# Varying a minibinder against a bacterial DUF309 protein

Our target is a bacterial DUF309 domain-containing protein.

Target sequence: MRLLLVNEKENISRLFHAGLGHYHSKNFFDAHEVWEELWSEYYLADRKFIQGLIQLSVSFVHLENGNVKGAKSLLKKCREKFESFSGIQRGINMKVLLESIEQVHTAYEAEDFPNDFDWDLVPVLE

Starting binder: MTPAERFAERAAEVLEELKENGASEDELAYALYLLNQEVKETMEGEDFREAKRLLRDIFWFFFT

Predicted structure:
């Protein structure tokens, strides 16, 4: 029993950090794939937080695919999920994350969007 | 239909019925998580792999 829980914690950590690696490389489709595996395979007390990370990544996948409505919809959904959290979640500063998402939202609502979207606005997950 | 296809069809029907009955996105997500656990408990081999793939398609449809 205890050994199984230790292996589960190690697998959760491995998948979470693999997703961060993909996300930081701007491989958003791969980030969502790995975090969806984490989401589907394990009990997570913070399931809503992981789902928020998936939706944030998928917002950028939609943008890359030219799906402007999908990009906007998923950004709104992930923001709603992250608003349930505060402080540091899995090593991520939630205040900084939400501020970064607001900057993305402002860019998504700009008159020239999606033209010349500044990919440096992608929130840094730290 | 394969066992995975029958399961996925039922899973999609369960989620759609929950949605029609006013389930929140959180409730739909938890239901899909439980459906994933059912695959893990009841399937193996190629049926397991196929069912997991089909549930990923369902995730995409309902949540992205």
């Amino acid at each position: 029993m205890r050994l199984l829980l230790v292996n589960e914690k190690e697998n959760i950590s491995r998948l979470f950090h693999a997703g961060l690696g993909h996300y930081h490389s701007k491989n958003f489709f791969d980030a969502h794939e790995v975090w969806e595996e984490l989401w589907s395979e394990y009990y997570l007390a913070d399931r809503k937080f992981i789902q928020g990370l998936i939706q944030l990544s998928v917002s950028f996948v939609h943008l890359e695919n030219g799906n402007v409505k999908g990009a906007k919809s998923l950004l709104k959904k992930c923001r709603e999920k992250f608003e349930s959290f505060s402080g540091i979640q899995r090593g991520i500063n939630m205040k900084v994350l939400l501020e970064s998402i607001e900057q993305v939202h402002t860019a998504y609502e700009a008159e020239d969007f999606p033209n010349d979207f500044d990919w440096d606005l992608v929130p840094v997950l730290e | 239909m394969t066992p995975a296809e029958r399961f996925a069809e039922r899973a999609a029907e369960v989620l759609e019925e929950l949605k029609e009955n006013g389930a929140s996105e959180d409730e739909l997500a938890y239901a899909l998580y439980l459906l994933n656990q059912e695959v893990k408990e009841t399937m193996e081999g190629e049926d397991f792999r196929e069912a997991k793939r089909l549930l990923r398609d369902i995730f995409w449809f309902f949540f992205t």

Every structure and binding outcome we discuss is computed, and none has been measured.

## 1. E25L + Q37M

We begin with E25L + Q37M, and predicted affinity decreases sharply from the start. In helix 2, the binder's Glu25 engages target Gln55 and Lys81, while its Gln37 hydrogen-bonds to the backbone of target Ser40. Greasy side chains probably cannot replace these polar links, and the variant finds no reliable placement.

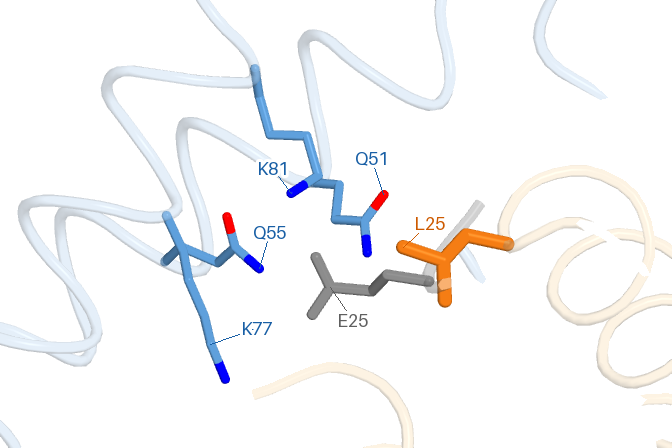
E25L near target Gln55 and Lys81, with the old side chain gray, the new one orange and target residues blue. Dashes in these pictures mark polar contacts in a single prediction; a bond that most other predictions lack is treated as absent in the text.

## 2. F59Y

F59Y alone is expected to hurt. Either ring at this helix 3 position lies against target Glu36, Trp39 and Ile54, so the contacts leave the loss unexplained. Perhaps the added hydroxyl is costly to bury.

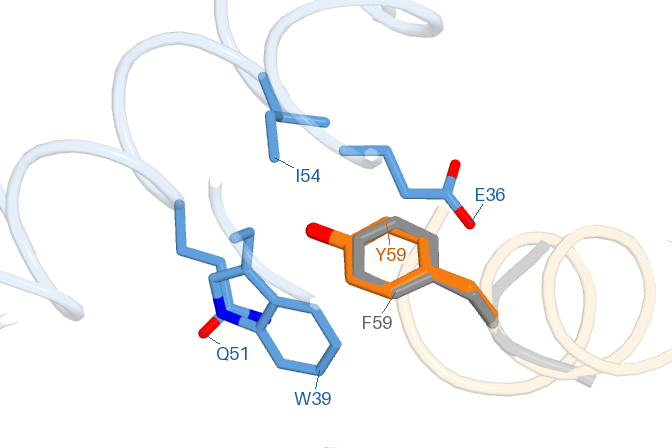
F59Y beside target Glu36, Trp39, Gln51 and Ile54.

## 3. Y33Q + F59Y + F63M

With Y33Q + F59Y + F63M, the modelled interface deteriorates badly. The binder's Tyr33 normally rests against target Tyr42, Tyr43 and Arg47, while its Phe63 only grazes the target. With no trustworthy structure for this variant, we cannot divide the blame.

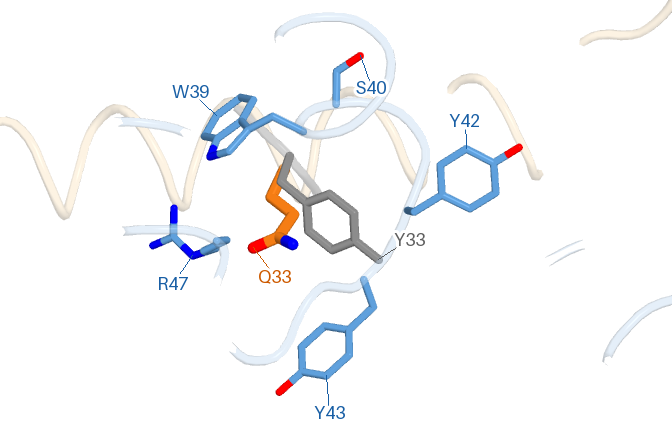
Y33Q among target Trp39, Tyr42, Tyr43 and Arg47.

## 4. D26E + Y33M + R56K

D26E + Y33M + R56K is expected to hurt a great deal. The binder's Asp26 pairs with target Lys48 and its Arg56 leans on target Glu36, but their replacements hardly reach those partners. Met33 likewise only brushes the tyrosine's site. Keeping charge or hydrophobicity may be insufficient when shape changes.

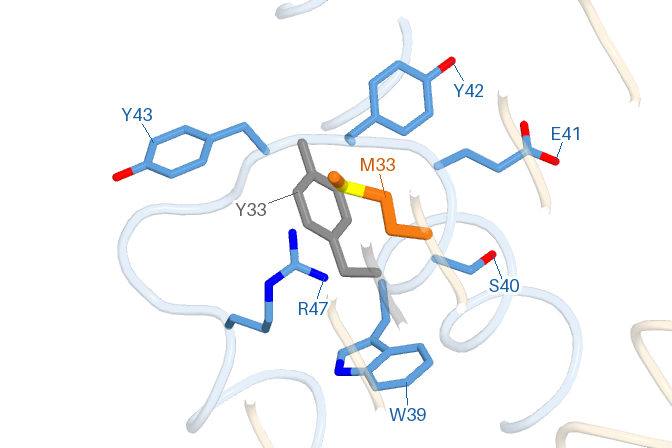
Y33M near target Ser40, Tyr42, Tyr43 and Arg47.

## 5. Y30D

Now take Y30D: predicted affinity increases greatly, and this becomes the running best. Neither residue at this helix 2 position contacts the target steadily, and the binder's Tyr33 even loses its packing against target Tyr43. The contacts don't explain the gain, though extra negative charge might suit a patch bearing target Arg47 and Lys48.

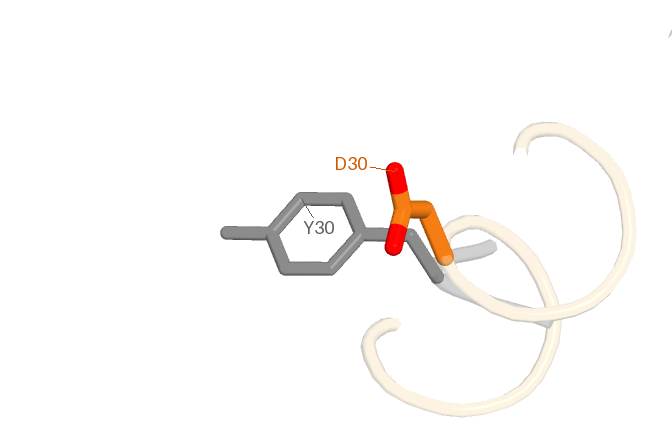
Y30D, with no target residue close enough to draw.

## 6. Y33A + F59I

Against that new running best, Y33A + F59I makes the modelled interface deteriorate severely, leaving no dependable binding position. The binder gives up one ring beside target Tyr42 and Arg47 and another beside target Trp39. The smaller replacements probably leave too much surface uncovered.

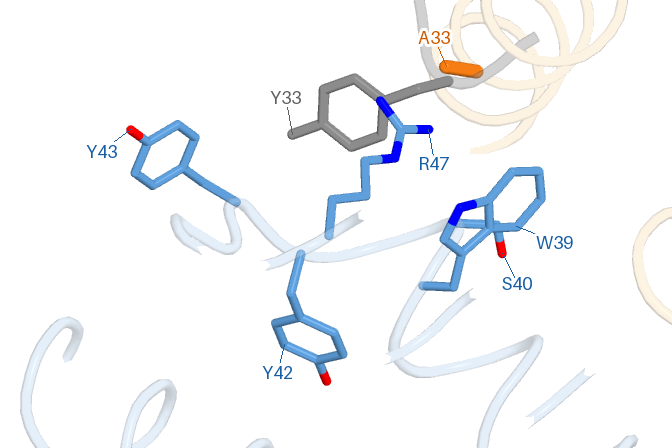
Y33A near target Trp39, Tyr42, Tyr43 and Arg47.

## 7. Y33Q

Y33Q by itself decreases predicted affinity steeply. The binder's glutamine hydrogen-bonds to target Arg47 and the Trp39 backbone, but gives up target Tyr42 and the Tyr43 backbone. Binder Asp30 gains a salt bridge to target Arg47, while binder Glu25 and Asp26 lose theirs to target Lys77 and Lys48. In this setting, the trade appears poor.

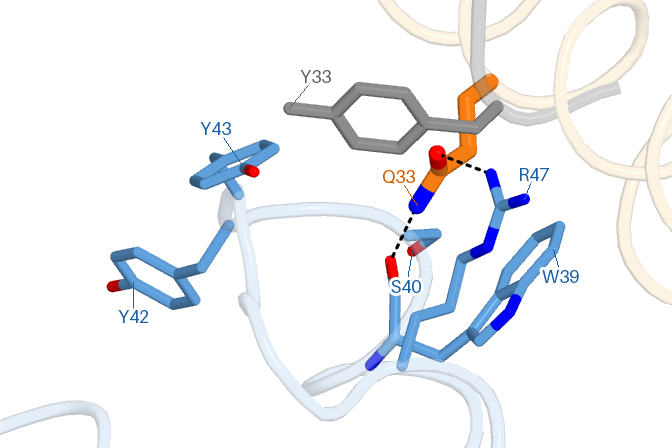
Y33Q beside target Trp39, Tyr42, Tyr43 and Arg47.

## 8. N36F + F59Y

N36F + F59Y is expected to help, so we carry both into the running best. In helix 2, binder Asn36 touches only target Ser40, whereas phenylalanine also meets target Trp39. Binder Tyr59 keeps the old ring's neighbors, and binder Arg56 gains salt bridges to target Glu33 and Glu36. Since F59Y alone was unfavorable earlier, covering the tryptophan is a plausible explanation, but N36F is never tested alone.

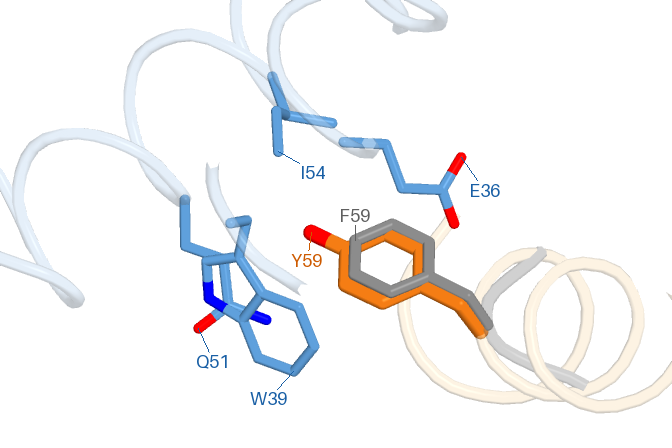
F59Y against target Glu36, Trp39, Gln51 and Ile54.

## 9. R56K + Y59I + F63Q

For R56K + Y59I + F63Q, predicted affinity decreases dramatically. The binder shifts, and its Lys56 pairs with target Glu37 instead of Glu33 and Glu36. Its Ile59 retains only target Trp39, while its Gln63 trades a backbone bond with target Gln55 for one with His62. Together these changes may unseat helix 3.

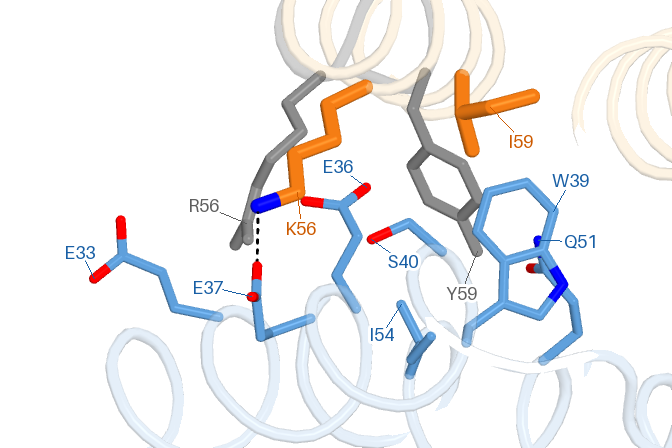
R56K + Y59I near target Glu33, Glu36, Glu37, Trp39 and Ile54.

## 10. E25G + F36Y + F63M

The modelled interface deteriorates markedly with E25G + F36Y + F63M. Glycine at binder position 25 forfeits the salt bridges to target Lys77 and Lys81, and may loosen the helix. Binder Met63 loses the backbone bond to target Gln55. Binder Tyr36 adds a hydrogen bond to target Glu36, but any benefit seems outweighed.

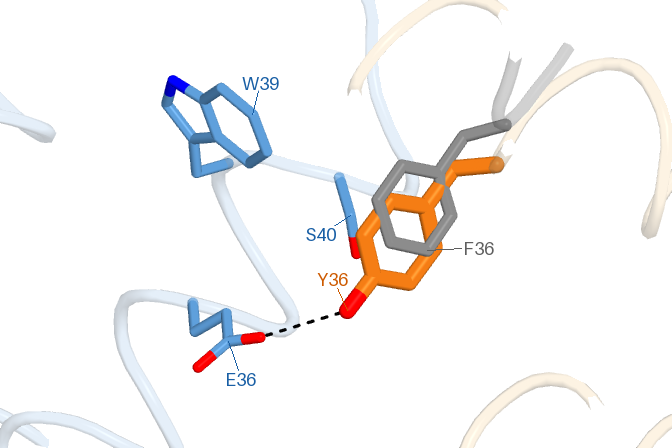
F36Y beside target Glu36, Trp39 and Ser40.

## 11. Y33Q + W60R

Y33Q + W60R is expected to hurt. Binder Gln33 again moves toward target Trp39. In helix 3, binder Trp60 covers target His32 and Val58, whereas arginine turns to target Glu33 and Glu36. Its salt bridges may not repay the lost packing, although the glutamine could also be responsible.

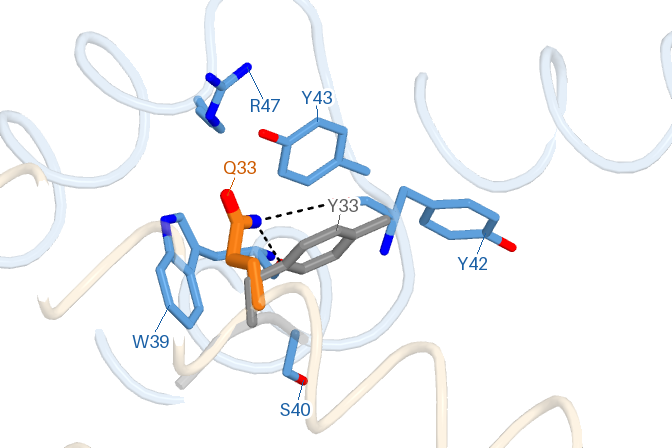
Y33Q near target Trp39, Tyr43 and Arg47.

## 12. F63L

With F63L, predicted affinity decreases. The binder's Phe63 bonds through its backbone to target Gln55, while leucine only skims target Gln51, Gln55 and Leu74. Leucine has the same backbone atoms, so the ring may help position the end of helix 3.

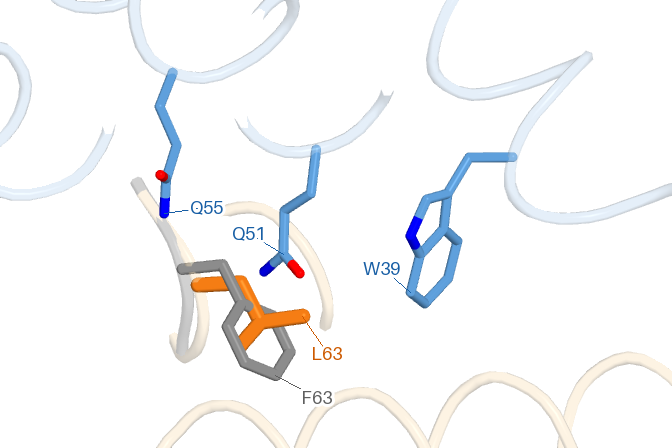
F63L near target Trp39, Gln51 and Gln55.

## 13. Y33Q + K40R + T64L

Next comes Y33Q + K40R + T64L, and the modelled interface improves, giving us a new running best. At the binder's tip, Leu64 keeps threonine's contacts with target Val58 and His62 and adds Ile54 and Gln55, a sensible fit for a greasier side chain. Binder Arg40 moves lysine's hydrogen bond from the target's Glu41 backbone to that of Ser40, and lies along Glu41.

Binder Gln33 settles against target Trp39 and Tyr43, and binder Asp30 pairs with target Arg47. Y33Q was unfavorable alone in an earlier design, so its companions may be compensating, but we cannot separate their effects.

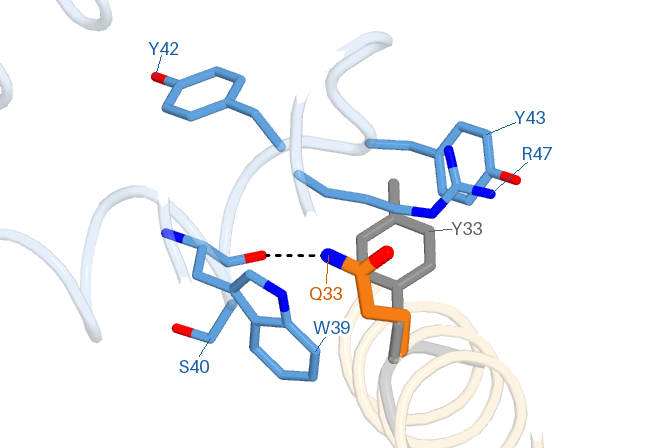
Y33Q alongside target Trp39, Ser40, Tyr43 and Arg47.

## 14. K52Y + L64F

K52Y + L64F is expected to hurt considerably. In helix 3, the binder's Lys52 salt bridge to target Glu41 gives way to tyrosine hydrogen bonds with target Ser40 and Glu41. Binder Phe64 additionally reaches target Leu74, but binder Tyr59 loses target Ile54. Lost charge pairing or crowding could be the cause.

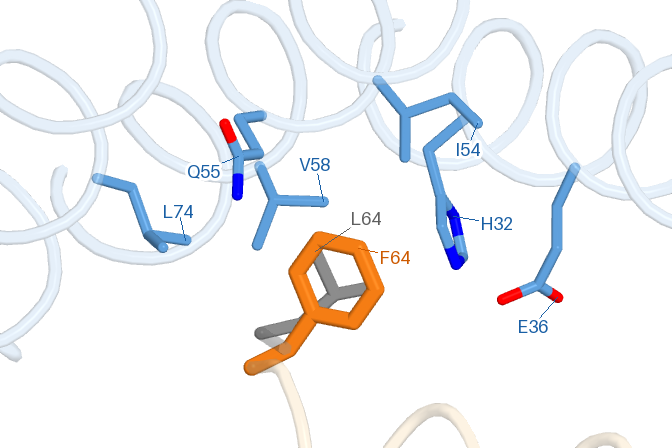
L64F among target Ile54, Gln55, Val58 and Leu74.

## 15. E25N + D26T + L32Y

Predicted affinity decreases heavily with E25N + D26T + L32Y, and no credible complex emerges. The binder loses the acids that pair with target Lys48, Lys77 and Lys81, and its Leu32, beside target Trp39, becomes bulkier. Either change could disturb helix 2.

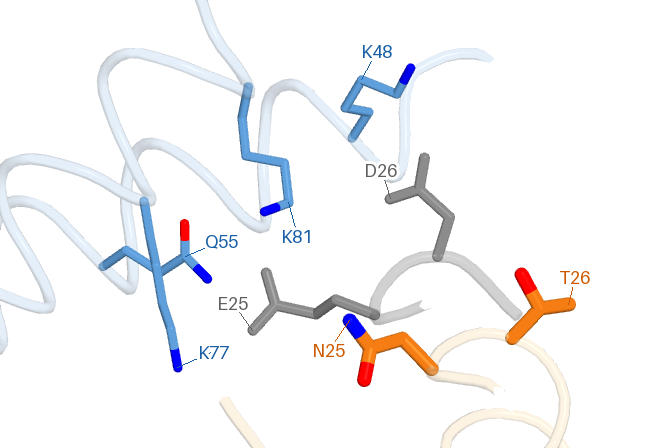
E25N + D26T near target Lys48, Gln55, Lys77 and Lys81.

## 16. S24T

S24T leaves predicted affinity essentially unchanged. Neither side chain at this binder loop position holds a lasting contact with the target, which probably explains the indifference. The running best keeps its serine.

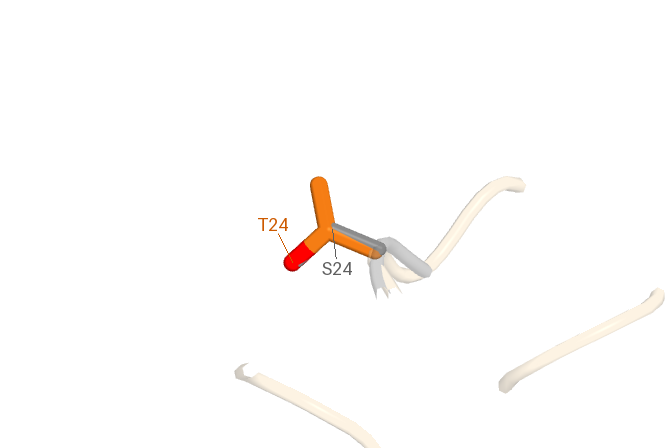
S24T, with no target residue near enough to show.

## What the target wants

Our best design overall is variant 13, carrying Y30D + Y33Q + N36F + K40R + F59Y + T64L. Its interface is confidently modelled, and its predicted affinity is far above the start.

Final binder: MTPAERFAERAAEVLEELKENGASEDELADALQLLFQEVRETMEGEDFREAKRLLRDIYWFFFL

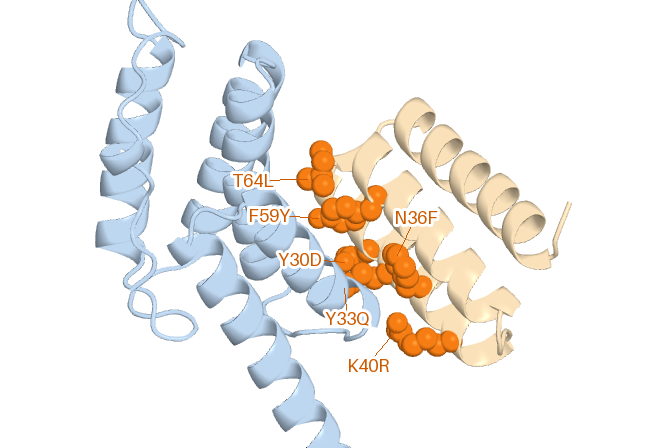
The final complex, with the target pale blue, the binder pale orange and side chains changed from the start as orange spheres.

So what do the predictions favor? At the center, they favor covering target Trp39 with the binder's Leu32 and aromatic rings at 36 and 59. Toward the binder's tip, they favor Trp60 and Leu64 around target Val58, with Phe63 between them.

Around that core, they favor complementary charge. Binder acids at 25, 26 and 30 meet the target's lysines and Arg47. The binder's Lys52 and Arg40 face target Glu41, and its Arg56 faces target Glu36. Binder position 33 depends on context, with tyrosine preferred alone and glutamine succeeding only alongside Arg40 and Leu64.

The predictions discourage neutralizing those charges, swapping binder Arg56 for lysine, or replacing the rings at 59, 60 and 63 with nonaromatic side chains. Most of these warnings come from combined substitutions, so hold them loosely, and remember that a variant can gain hydrogen bonds and still be predicted to bind more weakly.